The target was a DUF4276 family protein from Bacteroidota, possibly a single domain of it.

Target sequence: MITLHVFTEEPSAKNVFEAILPRILPDNVQFRIYPHQGKQDLEKALSKTIPQISKLPGAKILITRDQDDSDCLDLKKKIDNILKGNCECEYFIRIVCRELESWFLGDLNAVSMAYPRLKPEHYQTKANFKNVDKITSPNQLLLKIIPEYKNRNTLPKLEASERIAPYLDLEINNSTSFIHTLEAIKKLTQINQ

Starting binder sequence: MRKLTRRERQAYYTFRRYYDRYYKRDPKEFDKYFGKIKNEKDFLKFYKKNGPRGFYRKLRRFR

Here is the predicted structure of the unmutated complex.
């Protein structure tokens, strides 16, 4: 029996994995999501919590971390250097480019199901929406395009993630980091086609 | 027929995107595998028969 342990940097990512994992995992694969209070809190888990969890029978580990302003390869190597020799089970490290909200920008049809006043066709053909992982502040762009939030200064990240995530398409998304994260989940849990 | 719950509506939306993507490739195989699902009533019957995890398992296995 496999248990997939997912470590996330923030609580809004937990909402995403709670919505998508039941849709992708076999019935005999269990999961648990460990949200954290930012990158420093997650880094403590890499050295303290993850080694203990990696010893559990059937454990598989997915570590997700926002890229923010870092280089993806450097960040992944930093995390891998902490885990190698300390993590006894199979693990993958997925860098979320640039923030979790890139995953939502990658599927504006899903966003429009949660926020019906947004018209995906107004944005989907624009060049920056074809490569959403390059968008510097995805949370600010998402706030800007959702008409229901026009009077807000900050994105309500927990509400947005909870409303949008259930509608995300698991095959087509313009965020490469999302697709690679799904591929890592499938590899860790050995899902056949 | 009653209105779909939030979870049922989300599942129906997922099914509709899947139908739009795959139906034309082989309509006979699609209909044999899922049944003929023409509306929300047909979908709800199929969804309840399979349950939430059973529904998503059938989507994964069809590909």
């Amino acid at each position: 029996m496999i248990t997939l342990h997912v470590f996330t940097e923030e609580p809004s990512a937990k909402n995403v994995f709670e919505a998508i994992l039941p849709r992708i995992l076999p019935d005999n694969v269990q999961f648990r999501i460990y949200p954290h209070q930012g990158k420093q809190d997650l880094e403590k888990a890499l050295s303290k919590t993850i080694p203990q969890i990696s010893k559990l029978p059937g454990a598989k580990i997915l570590i997700t971390r926002d890229q923010d302003d870092s280089d993806c390869l450097d960040l992944k190597k930093k995390i891998d250097n902490i885990l190698k020799g300390n993590c006894e089970c199979e693990y993958f490290i997925r860098i979320v480019c640039r923030e979790l909200e890139s995953w939502f920008l990658g599927d504006l049809n899903a966003v429009s199901m949660a926020y019906p006043r947004l018209k995906p066709e107004h944005y989907q053909t624009k060049a920056n929406f074809k490569n959403v992982d390059k968008i510097t502040s995805p949370n600010q762009l998402l706030l800007k395009i959702i008409p229901e939030y026009k009077n807000r200064n900050t994105l309500p990240k927990l509400e947005a993630s909870e409303r949008i995530a259930p509608y995300l398409d698991l095959e087509i998304n313009n965020s490469t980091s999302f697709i690679h994260t799904l591929e890592a989940i499938k590899k860790l849990t050995q899902i056949n086609q | 027929m009653r209105k779909l719950t939030r979870r049922e509506r989300q599942a129906y939306y997922t099914f509709r995107r899947y139908y739009d993507r795959y139906y034309k490739r082989d309509p006979k195989e699609f209909d044999k595998y899922f049944g003929k699902i023409k509306n929300e009533k047909d979908f709800l019957k199929f969804y309840k028969k399979n349950g939430p995890r059973g529904f998503y398992r059938k989507l994964r296995r069809f590909r």

All structures and binding effects described here, however plausible, were computed rather than measured.

The first mutant carried Y13V, and its predicted binding strength was lower than that of the starting design. In the binder's first helix, Y13 had rested against the target's M113 and Y167 and formed a hydrogen bond to the backbone of N109. Valine is shorter and has no hydroxyl, so it may have anchored this helix less well. The mutant could not be placed reliably on the target, and the starting design remained the incumbent.

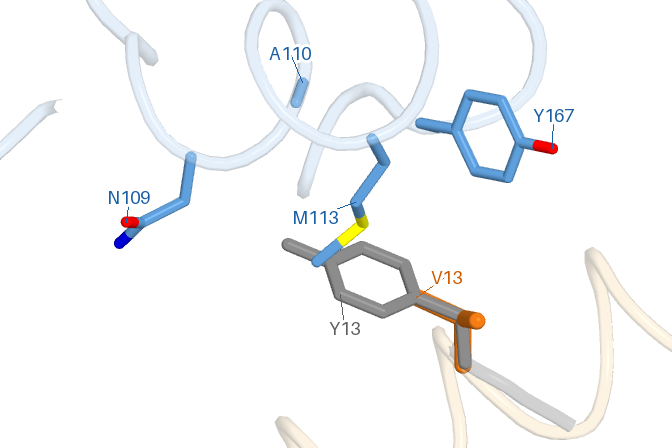
Y13V beside target N109, A110, M113 and Y167, with the old side chain gray, the new one orange and the target's residues blue. Here and below, any dashes link polar atoms that lie close in one sampled model; only those that persist from model to model count as bonds in the text.

The paired substitutions T14Q and D20K boosted predicted affinity. Both lay in the first helix, where T14 had only grazed the target's R23 and P166. The longer glutamine lay against R23 and hydrogen-bonded both to it and to the backbone of P166, Y167 and L168. Its amide, able to donate and accept hydrogen bonds, suited this polar site. Nearby, binder R17 gained a bond to the target's Y167 backbone and binder Y18 one to E171, while Y13 lost its bond to N109. Position 20 made no lasting contact with either side chain, which favored Q14 as the explanation without isolating it. This mutant became the incumbent.

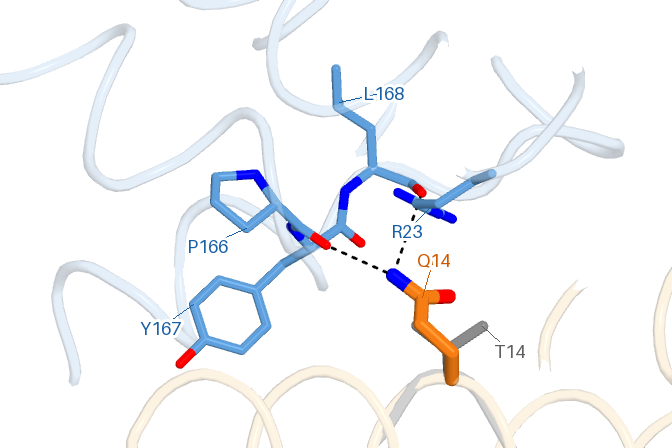
T14Q with target R23, P166, Y167 and L168.

When Y13V was put into this new background, predicted affinity fell sharply. The valine still lay against the target's M113 and Y167, as the tyrosine had. The smaller side chain may have covered that hydrophobic patch less fully, but the contacts alone did not explain so large a drop. Y13 was retained.

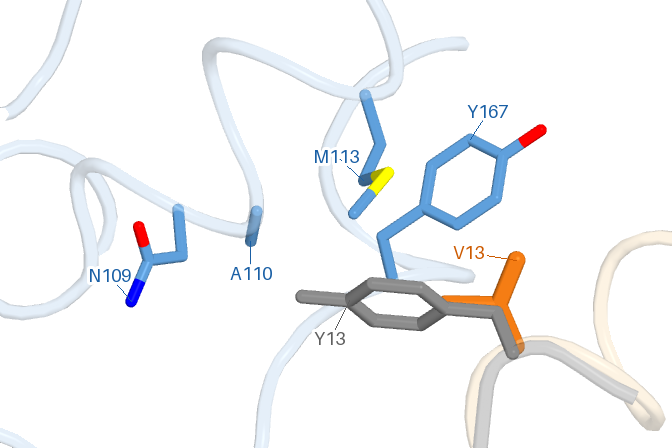
Y13V with target N109, A110, M113 and Y167.

Q10G was expected to weaken binding. Q10, in the first helix, had packed against the target's P166 and Y167, which glycine scarcely reached. Binder R6 moved against E162 and binder R53 bonded to the backbone of P26 and V29, but R17 lost its bond to the Y167 backbone and Y22 let go of E171. In this background, the gains apparently fell short of the losses, and the incumbent stood.

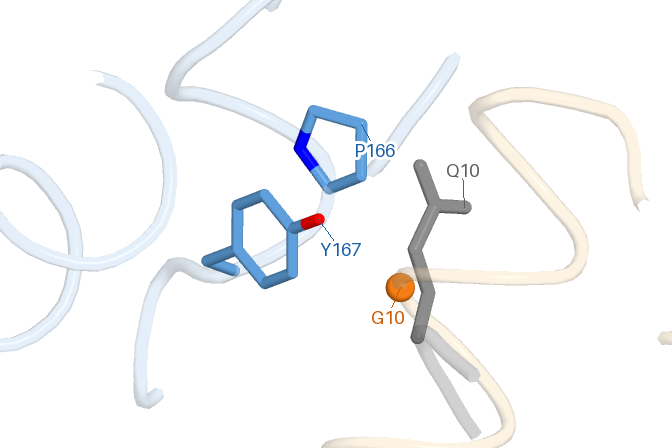
Q10G with target P166 and Y167.

With R6L, Y13V and P52R together, the modelled grip on the target was far looser than before. Of the replaced residues, only Y13 had been in steady contact, against the target's M113 and Y167; R6 in the first helix and P52 in the fourth had not. No reliable complex emerged, so the new side chains could not be judged individually, although Y13V alone had already been costly in this incumbent. The mutant was set aside.

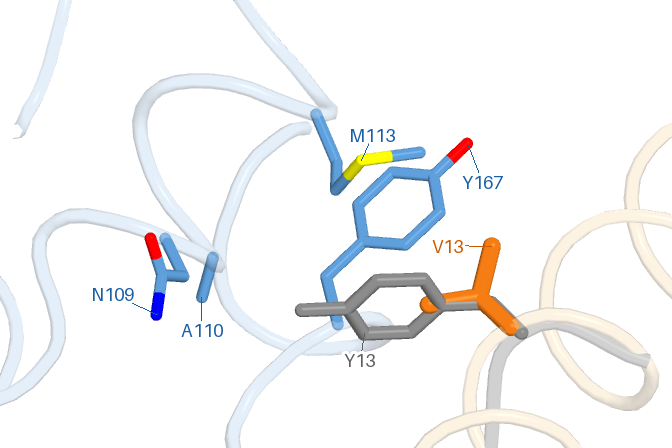
Y13V with target N109, A110, M113 and Y167.

The combination of Q14T, P52I and R57S appeared to hurt predicted binding. Restoring threonine at position 14 removed the hydrogen bonds to the target's R23 and P166–L168 backbone. In the fourth helix, serine gave up the salt bridge between R57 and the target's D27, while isoleucine at 52 found no steady partner. Either polar loss could have accounted for the result. The incumbent was kept.

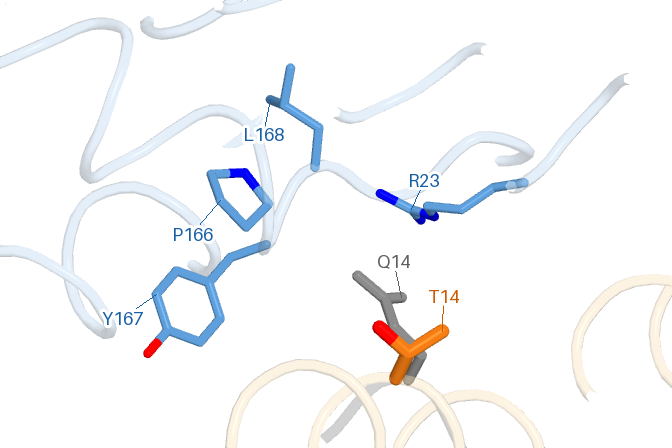
Q14T with target R23, P166, Y167 and L168.

Predicted binding strength for the mutant bearing Q10G, Y33Q and K58H was higher than for the incumbent. Glycine again made only glancing contact with the target's P166 and Y167, and binder R6 now formed a salt bridge with E162, though close to the like-charged R163. Binder R17 lost its links to D107 and the Y167 backbone. Positions 33 and 58, in the second and fourth helices, had no steady hold on the target before or after. Since Q10G alone had been unfavorable, one or both of its companions evidently mattered, in a way the contacts left unclear. All three were carried forward.

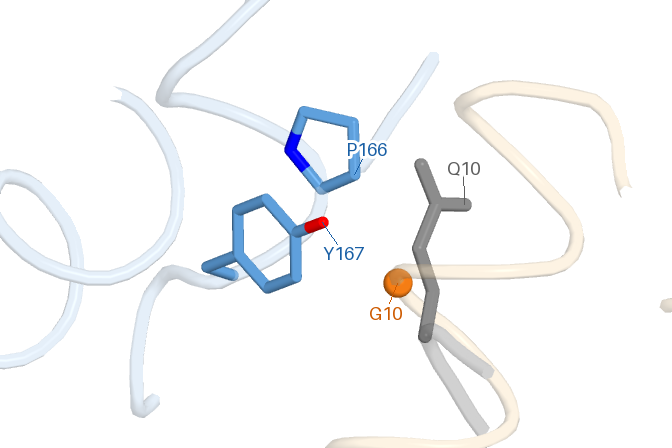
Q10G with target P166 and Y167.

Y13V together with R17N compromised predicted affinity. Valine kept contact with the target's Y167 but not M113. One helical turn along, R17 had formed a salt bridge with the target's D169, despite the nearby positive charge of R23; the short, neutral asparagine only brushed D169. Losing that charge pair was a plausible cost, but it could not be separated from the change at 13. Neither substitution was adopted.

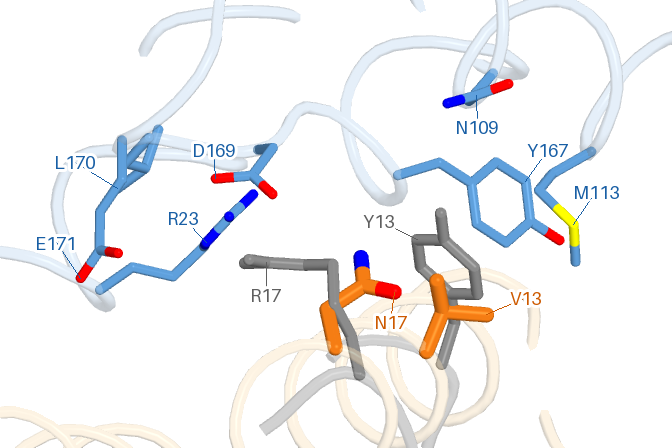
Y13V and R17N with nearby target residues, including R23, M113, Y167 and D169.

When P52R alone was introduced, predicted affinity rose. The proline, in the fourth helix, had made no steady contact. Arginine reached across to lie on the target's P22 and hydrogen-bond to the backbone of E18. It probably succeeded by combining a long aliphatic stem for packing with a tip that donates hydrogen bonds, which the isoleucine tried earlier lacked. Although binder Y18 lost its bond to E171, this mutant became the incumbent.

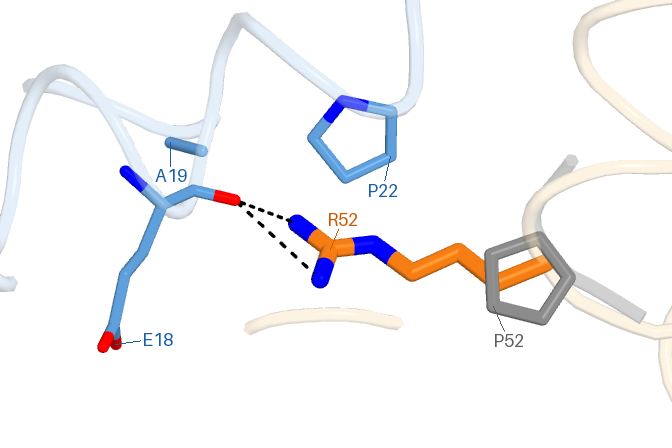
P52R with target E18, A19 and P22.

The expectation for Y22I was weaker binding. Binder Y22, in the first helix, had both leaned on the target's E171 and hydrogen-bonded to it. Isoleucine, with neither the reach nor the hydroxyl, did neither. The salt bridge from binder R21 to D169 also disappeared, as did the packing of binder Y56 on the target's P22, suggesting that the tyrosine steadied more than its own site. Y22 stayed.

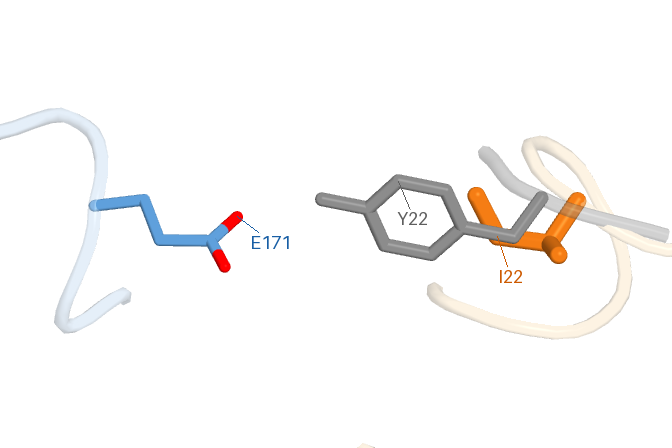
Y22I with target E171.

The modelled grip of the R6L, R9K and Y13V mutant was about as tight as the incumbent's. R6 had lain against the target's E162 and R163, the latter of like charge. Leucine avoided that repulsion and packed on E162, P166 and Y167. K9 settled against Y167, which R9 had only skimmed, and V13 preserved the contacts with M113 and Y167. Added packing along the first helix may have offset the smaller residue at 13. With no clear gain, the incumbent was unchanged.

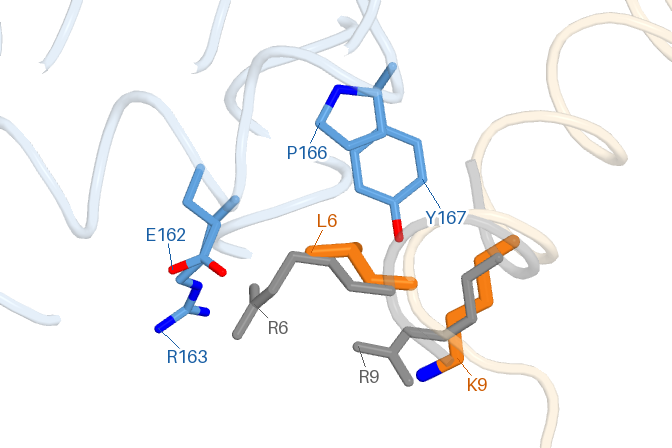
R6L and R9K with target E162, R163, P166 and Y167.

Y22K with R60V appeared to hurt predicted binding severely. Lysine did not take over the tyrosine's hold on the target's E171, despite its complementary charge. In the fourth helix, R60 had hydrogen-bonded to the backbone of the target's R23 and L25 and rested on I24. A valine side chain cannot make such bonds, and this one merely grazed E171. The binder adopted a different pose, perhaps because both helices had lost an anchor, and the mutant was discarded.

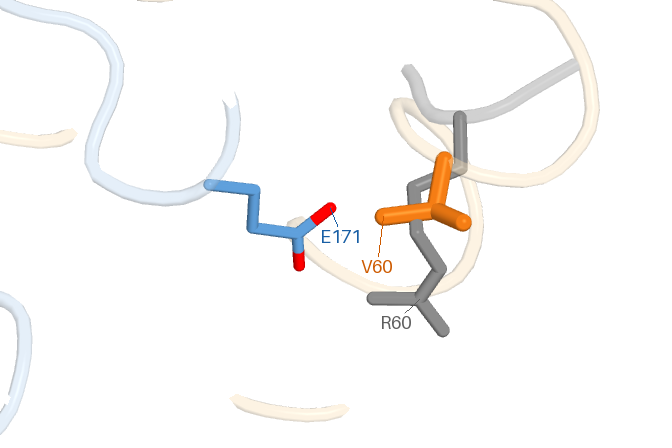
R60V with target E171, the old binder laid onto the new pose.

For R53Y, Y56N and R60Y combined, predicted binding strength was far below the incumbent's. These positions lined one face of the fourth helix. R53 had bonded to the backbone of the target's L25, P26 and V29, Y56 had covered P22 and R23, and R60 had bonded to the backbone of R23 and L25. Tyrosine is a poor stand-in for arginine's flexible array of hydrogen-bond donors, and asparagine offers little packing surface. The mutant had no dependable pose, so the individual costs were unknown. It was not carried forward.

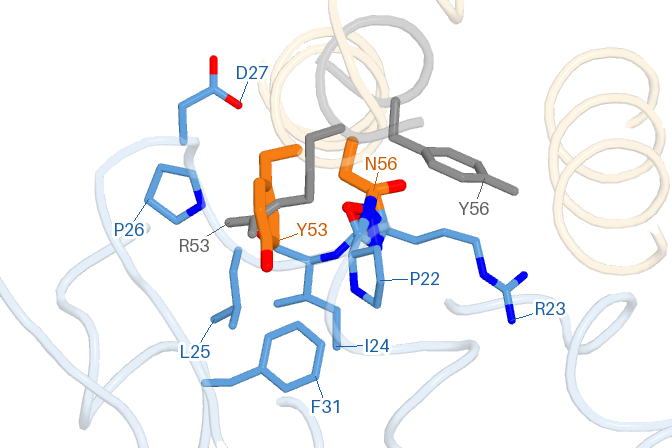
R53Y and Y56N with nearby target residues, including P22, R23, L25, P26 and D27.

The substitutions R6L, Y13V and K28E left predicted affinity about where it was. L6 again packed on the target's E162, P166 and Y167, and V13 on M113 and Y167. Binder R17 gained a hydrogen bond to the Y167 backbone as Q14 lost one. The charge reversal at 28, in the second helix, involved no steady target contact. The exchanges seemed to balance, and the incumbent remained.

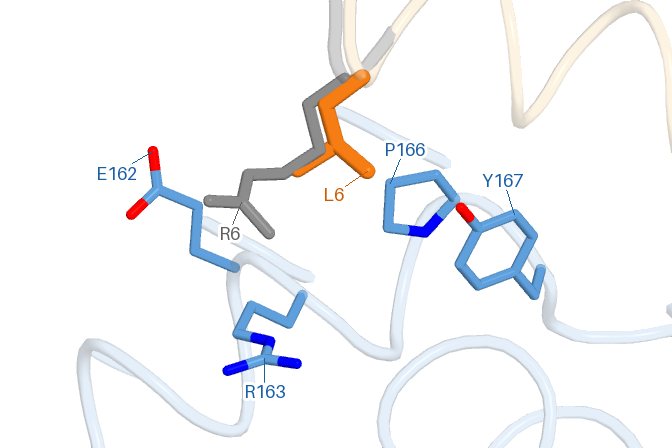
R6L with target E162, R163, P166 and Y167.

When R6L and Y13V were introduced with F62V, predicted affinity rose. L6 and V13 packed as in the preceding mutant, and binder R9 now rested on the target's Y167. R17 hydrogen-bonded to the backbone of both Y167 and L168, while Q14 again gave up its bond to Y167. Position 62, in the fourth helix, made no steady contact as either residue. F62V distinguished this mutant from the two neutral ones, but it was never tested alone, and any effect was presumably indirect. This mutant became the incumbent.

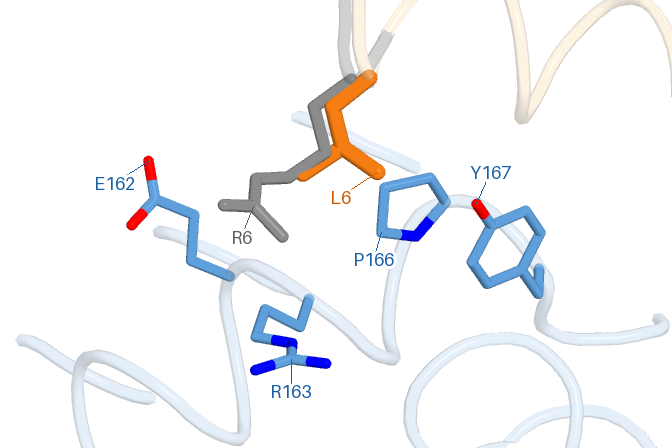
R6L with target E162, R163, P166 and Y167.

That incumbent was the best design overall, with a confidently modelled interface and far stronger predicted binding than the start. It carried R6L, Q10G, Y13V, T14Q, D20K, Y33Q, P52R, K58H and F62V.

Final binder sequence: MRKLTLRERGAYVQFRRYYKRYYKRDPKEFDKQFGKIKNEKDFLKFYKKNGRRGFYRHLRRVR

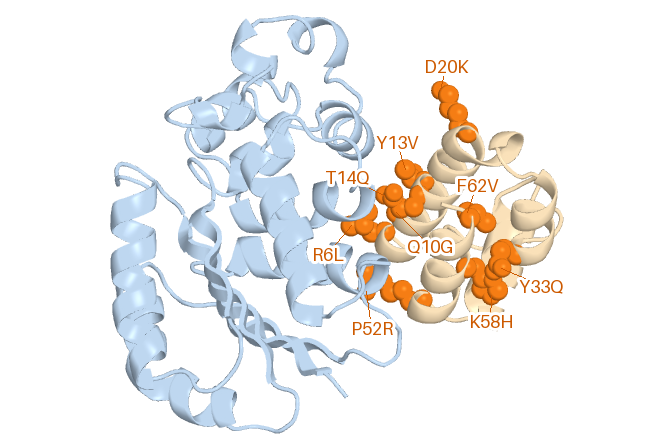
The whole final complex, with the target pale blue, the binder pale orange and the side chains that differ from the start as orange spheres.

The predictions favored a binder that held this target with two helices. On the first, they favored nonpolar packing from positions 6 and 13 against the target's P166, Y167 and M113, and glutamine at 14 to reach R23 and the neighboring backbone. The acidic D169 and E171 were met by arginines at 17 and 21 and tyrosines at 18 and 22; neither isoleucine nor lysine reproduced the contacts of Y22. On the fourth helix, the favored pattern was arginine at 52, 53 and 60 to bond to exposed target backbone between E18 and V29, an aromatic ring at 56 over P22 and R23, and a positive charge at 57 for D27.

The predictions argued against shortening the long polar side chains or replacing several anchors at once. They also argued against shrinking positions 10 or 13 in isolation. G10 was favorable only alongside Q33 and H58, and V13 was tolerated only with L6 in a binder that already carried those changes and R52.